The target is a glutathione S-transferase family protein from an uncultured Pseudomonas species.

Target sequence: MQLLLNQTSPYARAVRVTALEAGFGERLELVWSDPWNEDARLLAANPANKVPVLITDEGIALSETLLICLHLHQLAGGGALTPAQLQLAGLGQGLIDATFATVIGRKYGGVAQDESVLGARRLAAIERLLTRLEETAALDAEDLDFGHYLAAVGLDYLSFRLPEIDWSARVRLVAFHRRLVARPSFSATTFQ

Starting minibinder sequence: SEEEERERLAYYLRRLREERPKRFGQLARLVMRVIRKGEIGEEDVEELREILEEGFEDYEEEEVEEVFRGLVRLLRTNMEEWVNLYYWNI

Co-folded model of the target and the binder:
Amino acid sequence: MQLLLNQTSPYARAVRVTALEAGFGERLELVWSDPWNEDARLLAANPANKVPVLITDEGIALSETLLICLHLHQLAGGGALTPAQLQLAGLGQGLIDATFATVIGRKYGGVAQDESVLGARRLAAIERLLTRLEETAALDAEDLDFGHYLAAVGLDYLSFRLPEIDWSARVRLVAFHRRLVARPSFSATTFQ
Amino acid sequence: SEEEERERLAYYLRRLREERPKRFGQLARLVMRVIRKGEIGEEDVEELREILEEGFEDYEEEEVEEVFRGLVRLLRTNMEEWVNLYYWNI
């Protein structure tokens, strides 16, 4: 199966981590693509012009990070996810989304976008998401799933792109992040 | 040229992030504070110098001074370029 991705996408990283943790590392061919270049292969696979895209062995192109992660979970023989597992995945996705939207807003609208209605709401959401993640019991589960990977990628992405946001006082998140980024799947997929 | 100076500044900022992430976090907080208030004062310049001296303690003094002067110039004349130095590859 093939993954269309770029070097800096937190969404693509979450898919890569999920695939590696599920044992699909040797089965996953990486196809490096930049949506800003409007690559014909990417556009044919995903008309929304976004990475990641997973092309299954049957040739079906899957887009949307959570759907790709769910497919990989099922392909690995994983069972139904509980509401608590789904909640963790949603919190991780939410942190990535708010961080990414802040970065995009700054890049194309300048840092003043942080003070706009939407910019201010995204920054407040980041803080609320960090608080809720710190409180979530599922964070400490022994059996990891893509909800954990999304949360850890989100924390790593936040530090990568918004280093001025200091979450080091959230000791559960710090311990969780340290535990997850020490894994080979995370070491192999660091942001560049 | 201006583009060569920008490329060297971007290079050193990436080195600081990779080698000294806590110092880079301090730098980012200072830069964002300066950008939000719209000016760089004497105390900001002094704090910037301290952060860079600690963050680049294993580097040549000329390199540290080049980064310092480049950042002061950026913050005085084109604050929004910080975004371009950092986020161009999203």

All structures and all changes in binding described here are computed predictions, and none has been checked by measurement.

## Candidate 1: R14K

R14, in the binder's first helix, has no lasting contact with the target. With R14K in place, the target is predicted to be engaged about as well as by the starting design. The lysine makes no steady contact either, and it keeps the positive charge, which probably explains why so little changes. The starting design remains the reference, the best design so far and the one on which the next candidate is built.

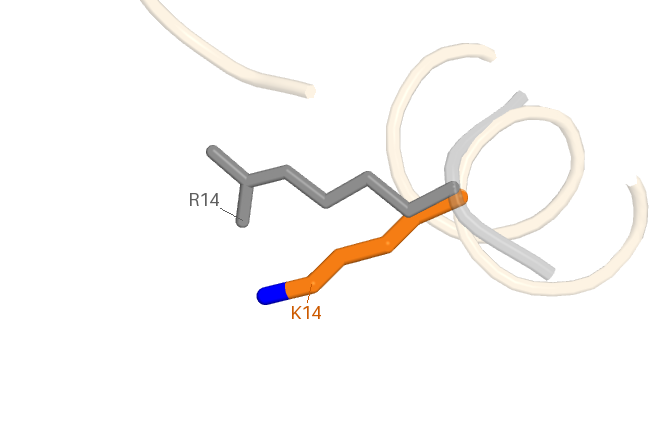
R14K, with the old side chain in gray and the new one in orange; target residues, blue in the close-ups, are too distant to appear here. Only one of the repeated predictions is pictured each time, with dashes for its possible hydrogen bonds; the text follows the consensus of the predictions, so the two can differ.

## Candidate 2: E80L

E80, in binder helix 5, grazes the target's G110 and V111. In the model, the E80L variant seems to bind less strongly than the reference. It has no reliable bound position, so the leucine's contacts cannot be read. One possibility is that this edge of the interface suits a polar side chain better than a hydrophobic one. E80 stays.

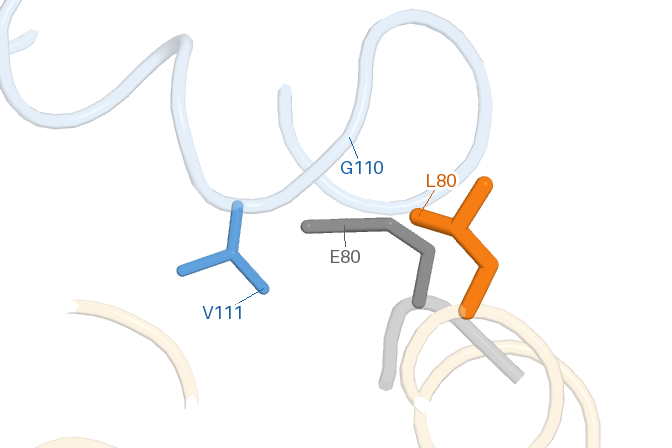
E80L beside the target's G110 and V111.

## Candidate 3: R17V and F24W

R17, in binder helix 1, lies against the target's F160, near the similarly charged R161. F24, in binder helix 2, rests on the target's P163. The double mutant is classified as reducing predicted affinity.

No dependable complex emerges. Valine would remove the charge repulsion but may be too short to reach F160, while tryptophan may be too bulky beside P163. Either mutation could be responsible, and both are dropped.

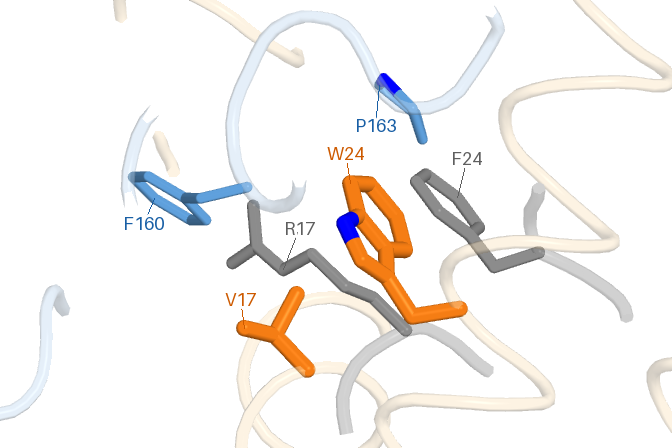
R17V and F24W with the target's F160 and P163.

## Candidate 4: Y86V

Y86, in binder helix 5, hydrogen-bonds to the backbone of the target's F160 and leans on its R161 and P163. For variant Y86V, computed target affinity is higher than for the reference.

The valine itself only brushes R161. The gains appear further along the binder, where N89 now meets the target's T8 and hydrogen-bonds to the backbone of its Q192. Removing a large ring may let the binder's tail settle more closely, so even a residue with good contacts can be worth replacing. The Y86V design becomes the reference.

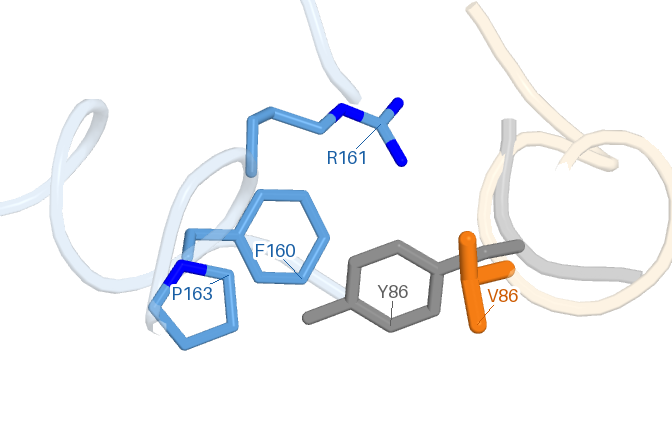
Y86V with the target's F160, R161 and P163.

## Candidate 5: V83S

V83, also in binder helix 5, sits against the target's R106 and K107. Carrying V83S, the modelled complex appears less stable than the reference.

Serine gives up those contacts and just reaches the target's V111. The binder's E80 loses its hold on V111, its Y87 rearranges its hydrogen bonds, and its W88 comes against K107. Arginine and lysine have hydrocarbon stems beneath their charged tips, and valine probably covers these better than a small, polar serine can. V83 is retained.

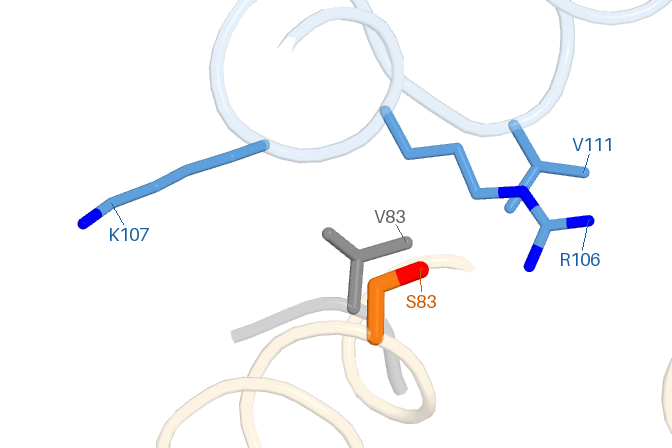
V83S near the target's R106, K107 and V111.

## Candidate 6: F24A and M32Q

Both positions belong to binder helix 2, where F24 contacts the target's P163 and M32 lies among its R106, V111 and E164. The short version for F24A with M32Q: much worse binding is expected.

The variant cannot be placed on the target with confidence. Alanine removes the ring that covers the proline, and glutamine puts a polar amide where methionine offers a flexible, nonpolar surface. Lost hydrophobic packing is a plausible cause, though the two mutations cannot be judged separately. Neither is kept.

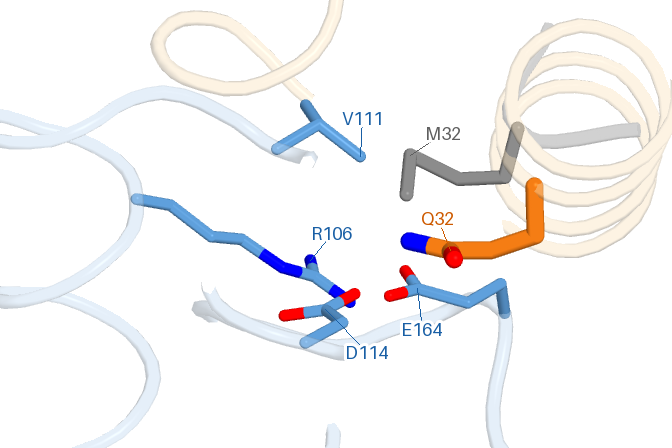
M32Q, with the variant laid onto the earlier design's pose, among the target's R106, V111, D114 and E164.

## Candidate 7: N89Q

N89, in the binder's tail, touches the target's T8. It hydrogen-bonds to the target's R161 through both side chain and backbone, and also bonds to the backbone of the target's Q192. With N89Q in place, the target is predicted to be engaged less well than by the reference.

Q89 bonds to T8 and R161 only through its backbone, and the binder's W88 adds a backbone bond to R161. The extra methylene apparently carries the amide out of register with its partners. N89 stays.

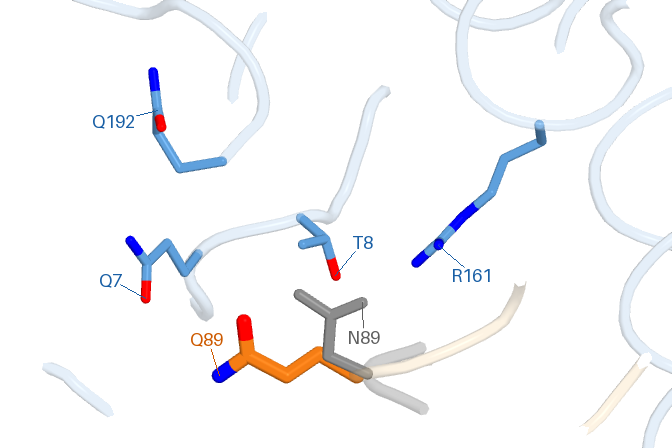
N89Q with the target's Q7, T8, R161 and Q192.

## Candidate 8: A28L

A28, in binder helix 2, nestles against the target's P163 and E164. The computation suggests that the A28L variant binds far less strongly than the reference. It yields no trustworthy arrangement of the two chains. Where a methyl group already reaches the target, leucine probably has no room and pushes the helix away. The alanine is retained.

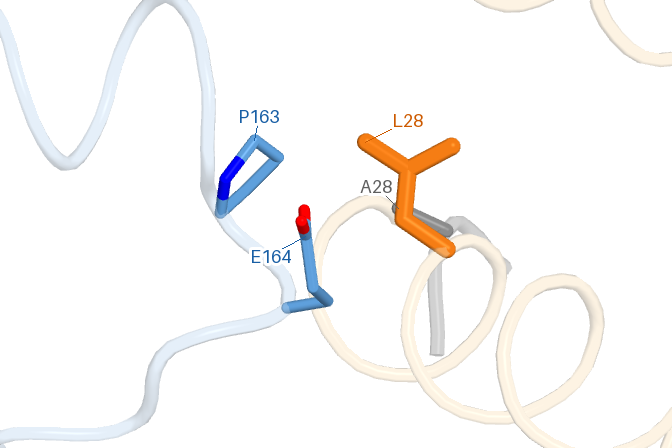
A28L beside the target's P163 and E164.

## Candidate 9: N89L

This mutation returns to the binder's N89, which links the tail to the target's T8, R161 and Q192. The prediction classes N89L as strongly affinity-reducing.

Leucine keeps no steady contact, and the target's K107 loses both its bond to the backbone of the binder's Y87 and its contact with the binder's I90. Leucine is close to asparagine in size, but its side chain cannot hydrogen-bond, which suggests that polar interactions hold this tail in place. The reference is unchanged.

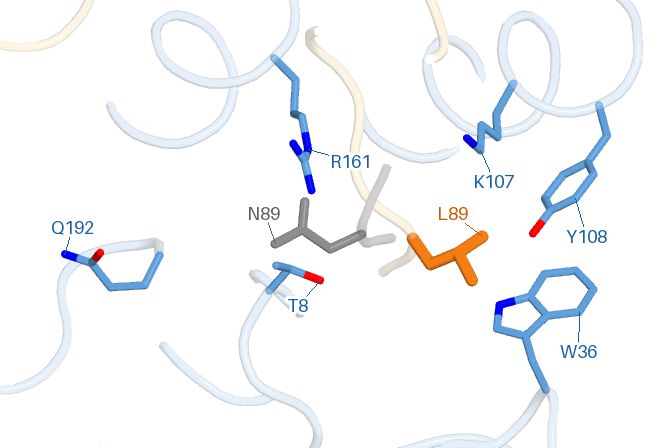
N89L with the target's T8, W36, K107, Y108, R161 and Q192.

## Candidate 10: N84Y

N84, in binder helix 5, makes only glancing contact with the target's K107. For variant N84Y, predicted target affinity is far lower than for the reference. The tyrosine finds no lasting partner, and losing so light a contact does not explain so large a drop. N84 stays.

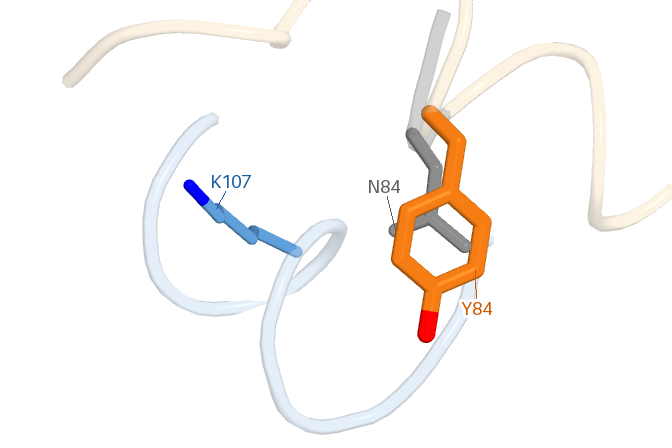
N84Y near the target's K107.

## Candidate 11: G70R

G70, in binder helix 4, has no sustained contact with the target. Carrying G70R, the complex is computed to be less stable than the reference.

The arginine makes no steady contact either, yet the interface shifts. The binder's N89 leaves the target's T8, the backbone of its Y87 switches from the target's K107 to R161, its W88 meets K107, and its R17 moves away from R161. Replacing glycine with a long, charged residue may act indirectly, through the binder's own packing. The mutation is dropped.

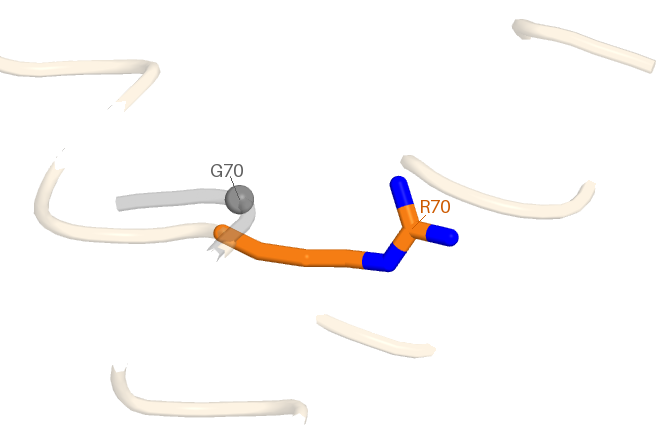
G70R, with no target residue close enough to be drawn.

## Candidate 12: Y87W

Y87, just past binder helix 5, fits against the target's V103, R106 and R161. Its side chain hydrogen-bonds to R106 and to the backbone of R161, while its own backbone bonds to the target's K107. In short, Y87W is predicted to bind worse than the reference.

Tryptophan still contacts V103 and R161 and bonds to the latter, but it loses R106 and the bond to K107. The binder's N89 also loses its T8 contact and its side-chain bond to R161. The larger indole, lacking a hydroxyl, seems unable to bridge the site as tyrosine does. Y87 is retained.

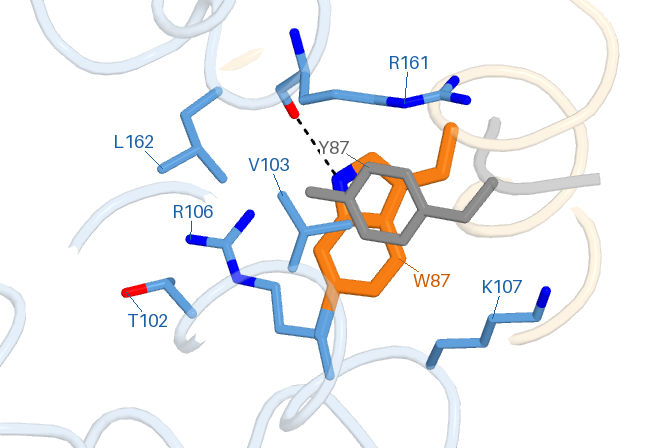
Y87W among the target's T102, V103, R106, K107, R161 and L162.

## Candidate 13: F24Y

The ring of F24, in binder helix 2, lies on the target's P163. With F24Y in place, the target is predicted to be engaged better than by the reference.

Tyrosine preserves the favorable pairing of an aromatic ring with proline, and its hydroxyl forms no new bond to the target. The binder's R17 is no longer close to the target's R161, so reduced repulsion may contribute. That separation also occurs with G70R and Y87W, however, and cannot be the whole explanation. F24Y joins Y86V in the new reference.

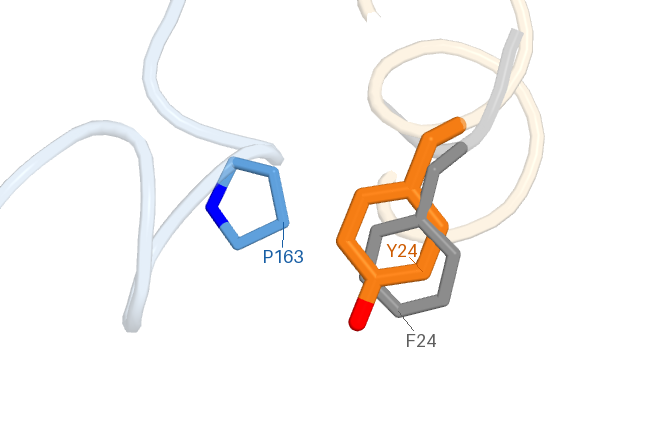
F24Y beside the target's P163.

## Candidate 14: G25W

G25, the next residue along binder helix 2, skims the target's P163 and E164. As modelled, the G25W variant seems to bind less strongly than the reference. Tryptophan does make fuller contact with P163, but the light touch on E164 disappears. Fitting so large a ring into this close approach may cost more than the added contact returns. G25 stays.

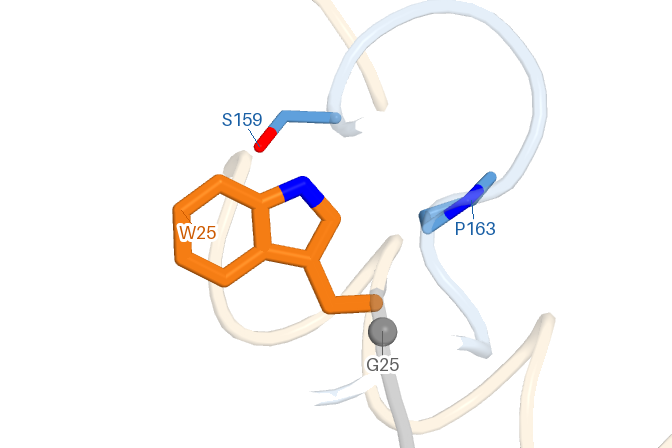
G25W with the target's S159 and P163.

## Candidate 15: E80L

E80L now comes on top of Y86V and F24Y, a background in which the binder's E80 lightly contacts the target's G110. Here the mutant is classified as sharply reducing computed affinity.

Leucine has no steady partner on the target. The contacts alone do not account for the size of the loss, but setbacks in two backgrounds suggest that this part of helix 5 prefers glutamate to a hydrophobic residue. E80 is kept again.

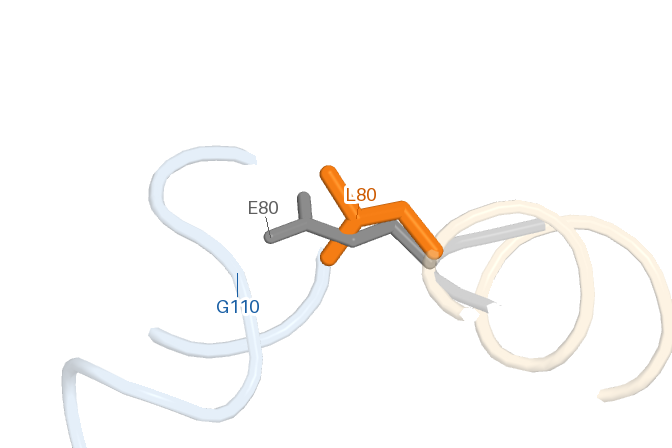
E80L near the target's G110.

## Candidate 16: R36I

R36, in binder helix 2, forms a salt bridge with the target's D114 while lying near its positively charged R106. For variant R36I, expected target affinity is far below that of the reference.

Isoleucine only grazes the target's E115, and the backbone of the binder's I90 picks up a hydrogen bond to the target's N6. The mutation removes an attraction and a repulsion together, and the salt bridge appears to matter much more. R36 stays.

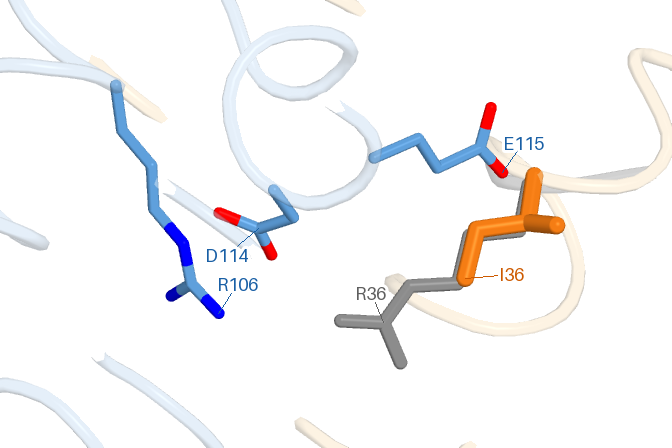
R36I with the target's R106, D114 and E115.

## Candidate 17: Y87L

The binder's Y87 still ties together the target's V103, R106, K107 and R161. Carrying Y87L, the modelled complex appears much less stable than the reference.

Leucine rests on V103 and K107 without any of tyrosine's hydrogen bonds, and the binder's N89 lets go of the target's T8 and R161. New contacts from the binder's V83 and I90 to the target's V111 and F160, respectively, do not compensate. Taken with Y87W, this suggests that the site needs both tyrosine's shape and its hydroxyl. The mutation is dropped.

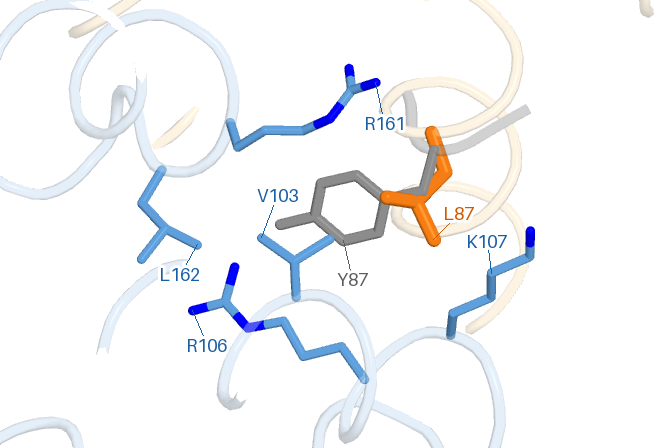
Y87L among the target's V103, R106, K107, R161 and L162.

## Candidate 18: M79A and N89D

M79, in binder helix 5, has no lasting target contact, whereas the binder's N89 touches the target's T8 and hydrogen-bonds to its R161 and Q192. The short version for M79A with N89D: better binding than the reference is predicted.

A79 makes no steady contact either. D89 gives up the Q192 bond but stays against T8, hydrogen-bonds to it and forms a salt bridge with R161. The binder's E80 settles on the target's G110, and the binder's I90 trades contact with the target's I104 for backbone bonds to its K107 and Y108. The binder's V86 loses a backbone bond to R161.

Aspartate keeps asparagine's length while adding a charge complementary to arginine. That is a plausible source of the gain, but neither mutation is tested alone, so the credit belongs to the pair. Both are carried forward.

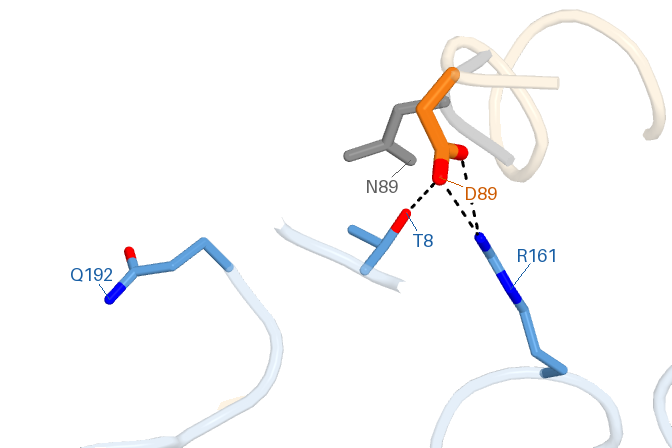
N89D with the target's T8, R161 and Q192.

## The resulting design

The best design overall carries F24Y, M79A, Y86V and N89D. It is predicted to bind far better than the starting minibinder, and its interface is modelled with confidence.

Final sequence: SEEEERERLAYYLRRLREERPKRYGQLARLVMRVIRKGEIGEEDVEELREILEEGFEDYEEEEVEEVFRGLVRLLRTNAEEWVNLVYWDI

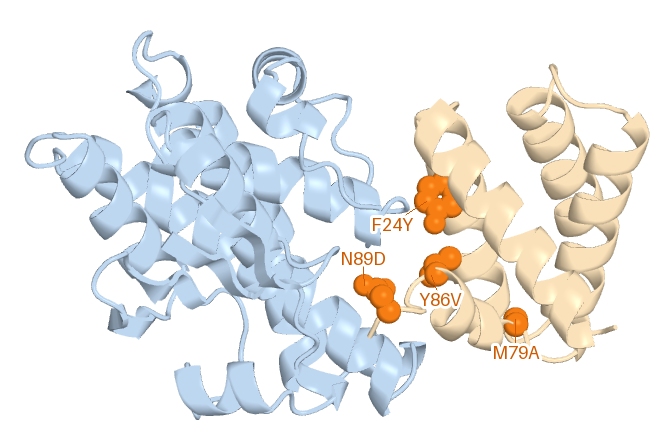
The whole final complex, with the target in pale blue, the binder in pale orange and the side chains that differ from the start as orange spheres.

Along binder helix 2, the predictions favor a close fit to the target's P163 and E164, with tyrosine at position 24, small residues at 25 and 28, and R29 alongside. The binder's M32 and I35 supply nonpolar surface for the target's V111, and position 36 favors an arginine that can pair with the target's D114. From helix 1, R17 covers the target's F160.

In helix 5 and the tail, they favor glutamate at 80, which in the final model bonds to the backbone of the target's V111, and valine at 83 against the target's R106 and K107. Position 86 does better with compact valine than with tyrosine, whereas 87 favors tyrosine to bridge the target's R106 and R161. Position 89 suits a short polar side chain facing the target's T8 and R161, aspartate in the best design, and I90 completes the interface against the target's W36 and Y108.

The predictions argue against adding bulk at binder positions 25, 28, 70 or 84, putting hydrophobic residues at 36, 80 or 89, lengthening the side chain at 89, or stripping nonpolar surface from 83 or from 24 and 32 together.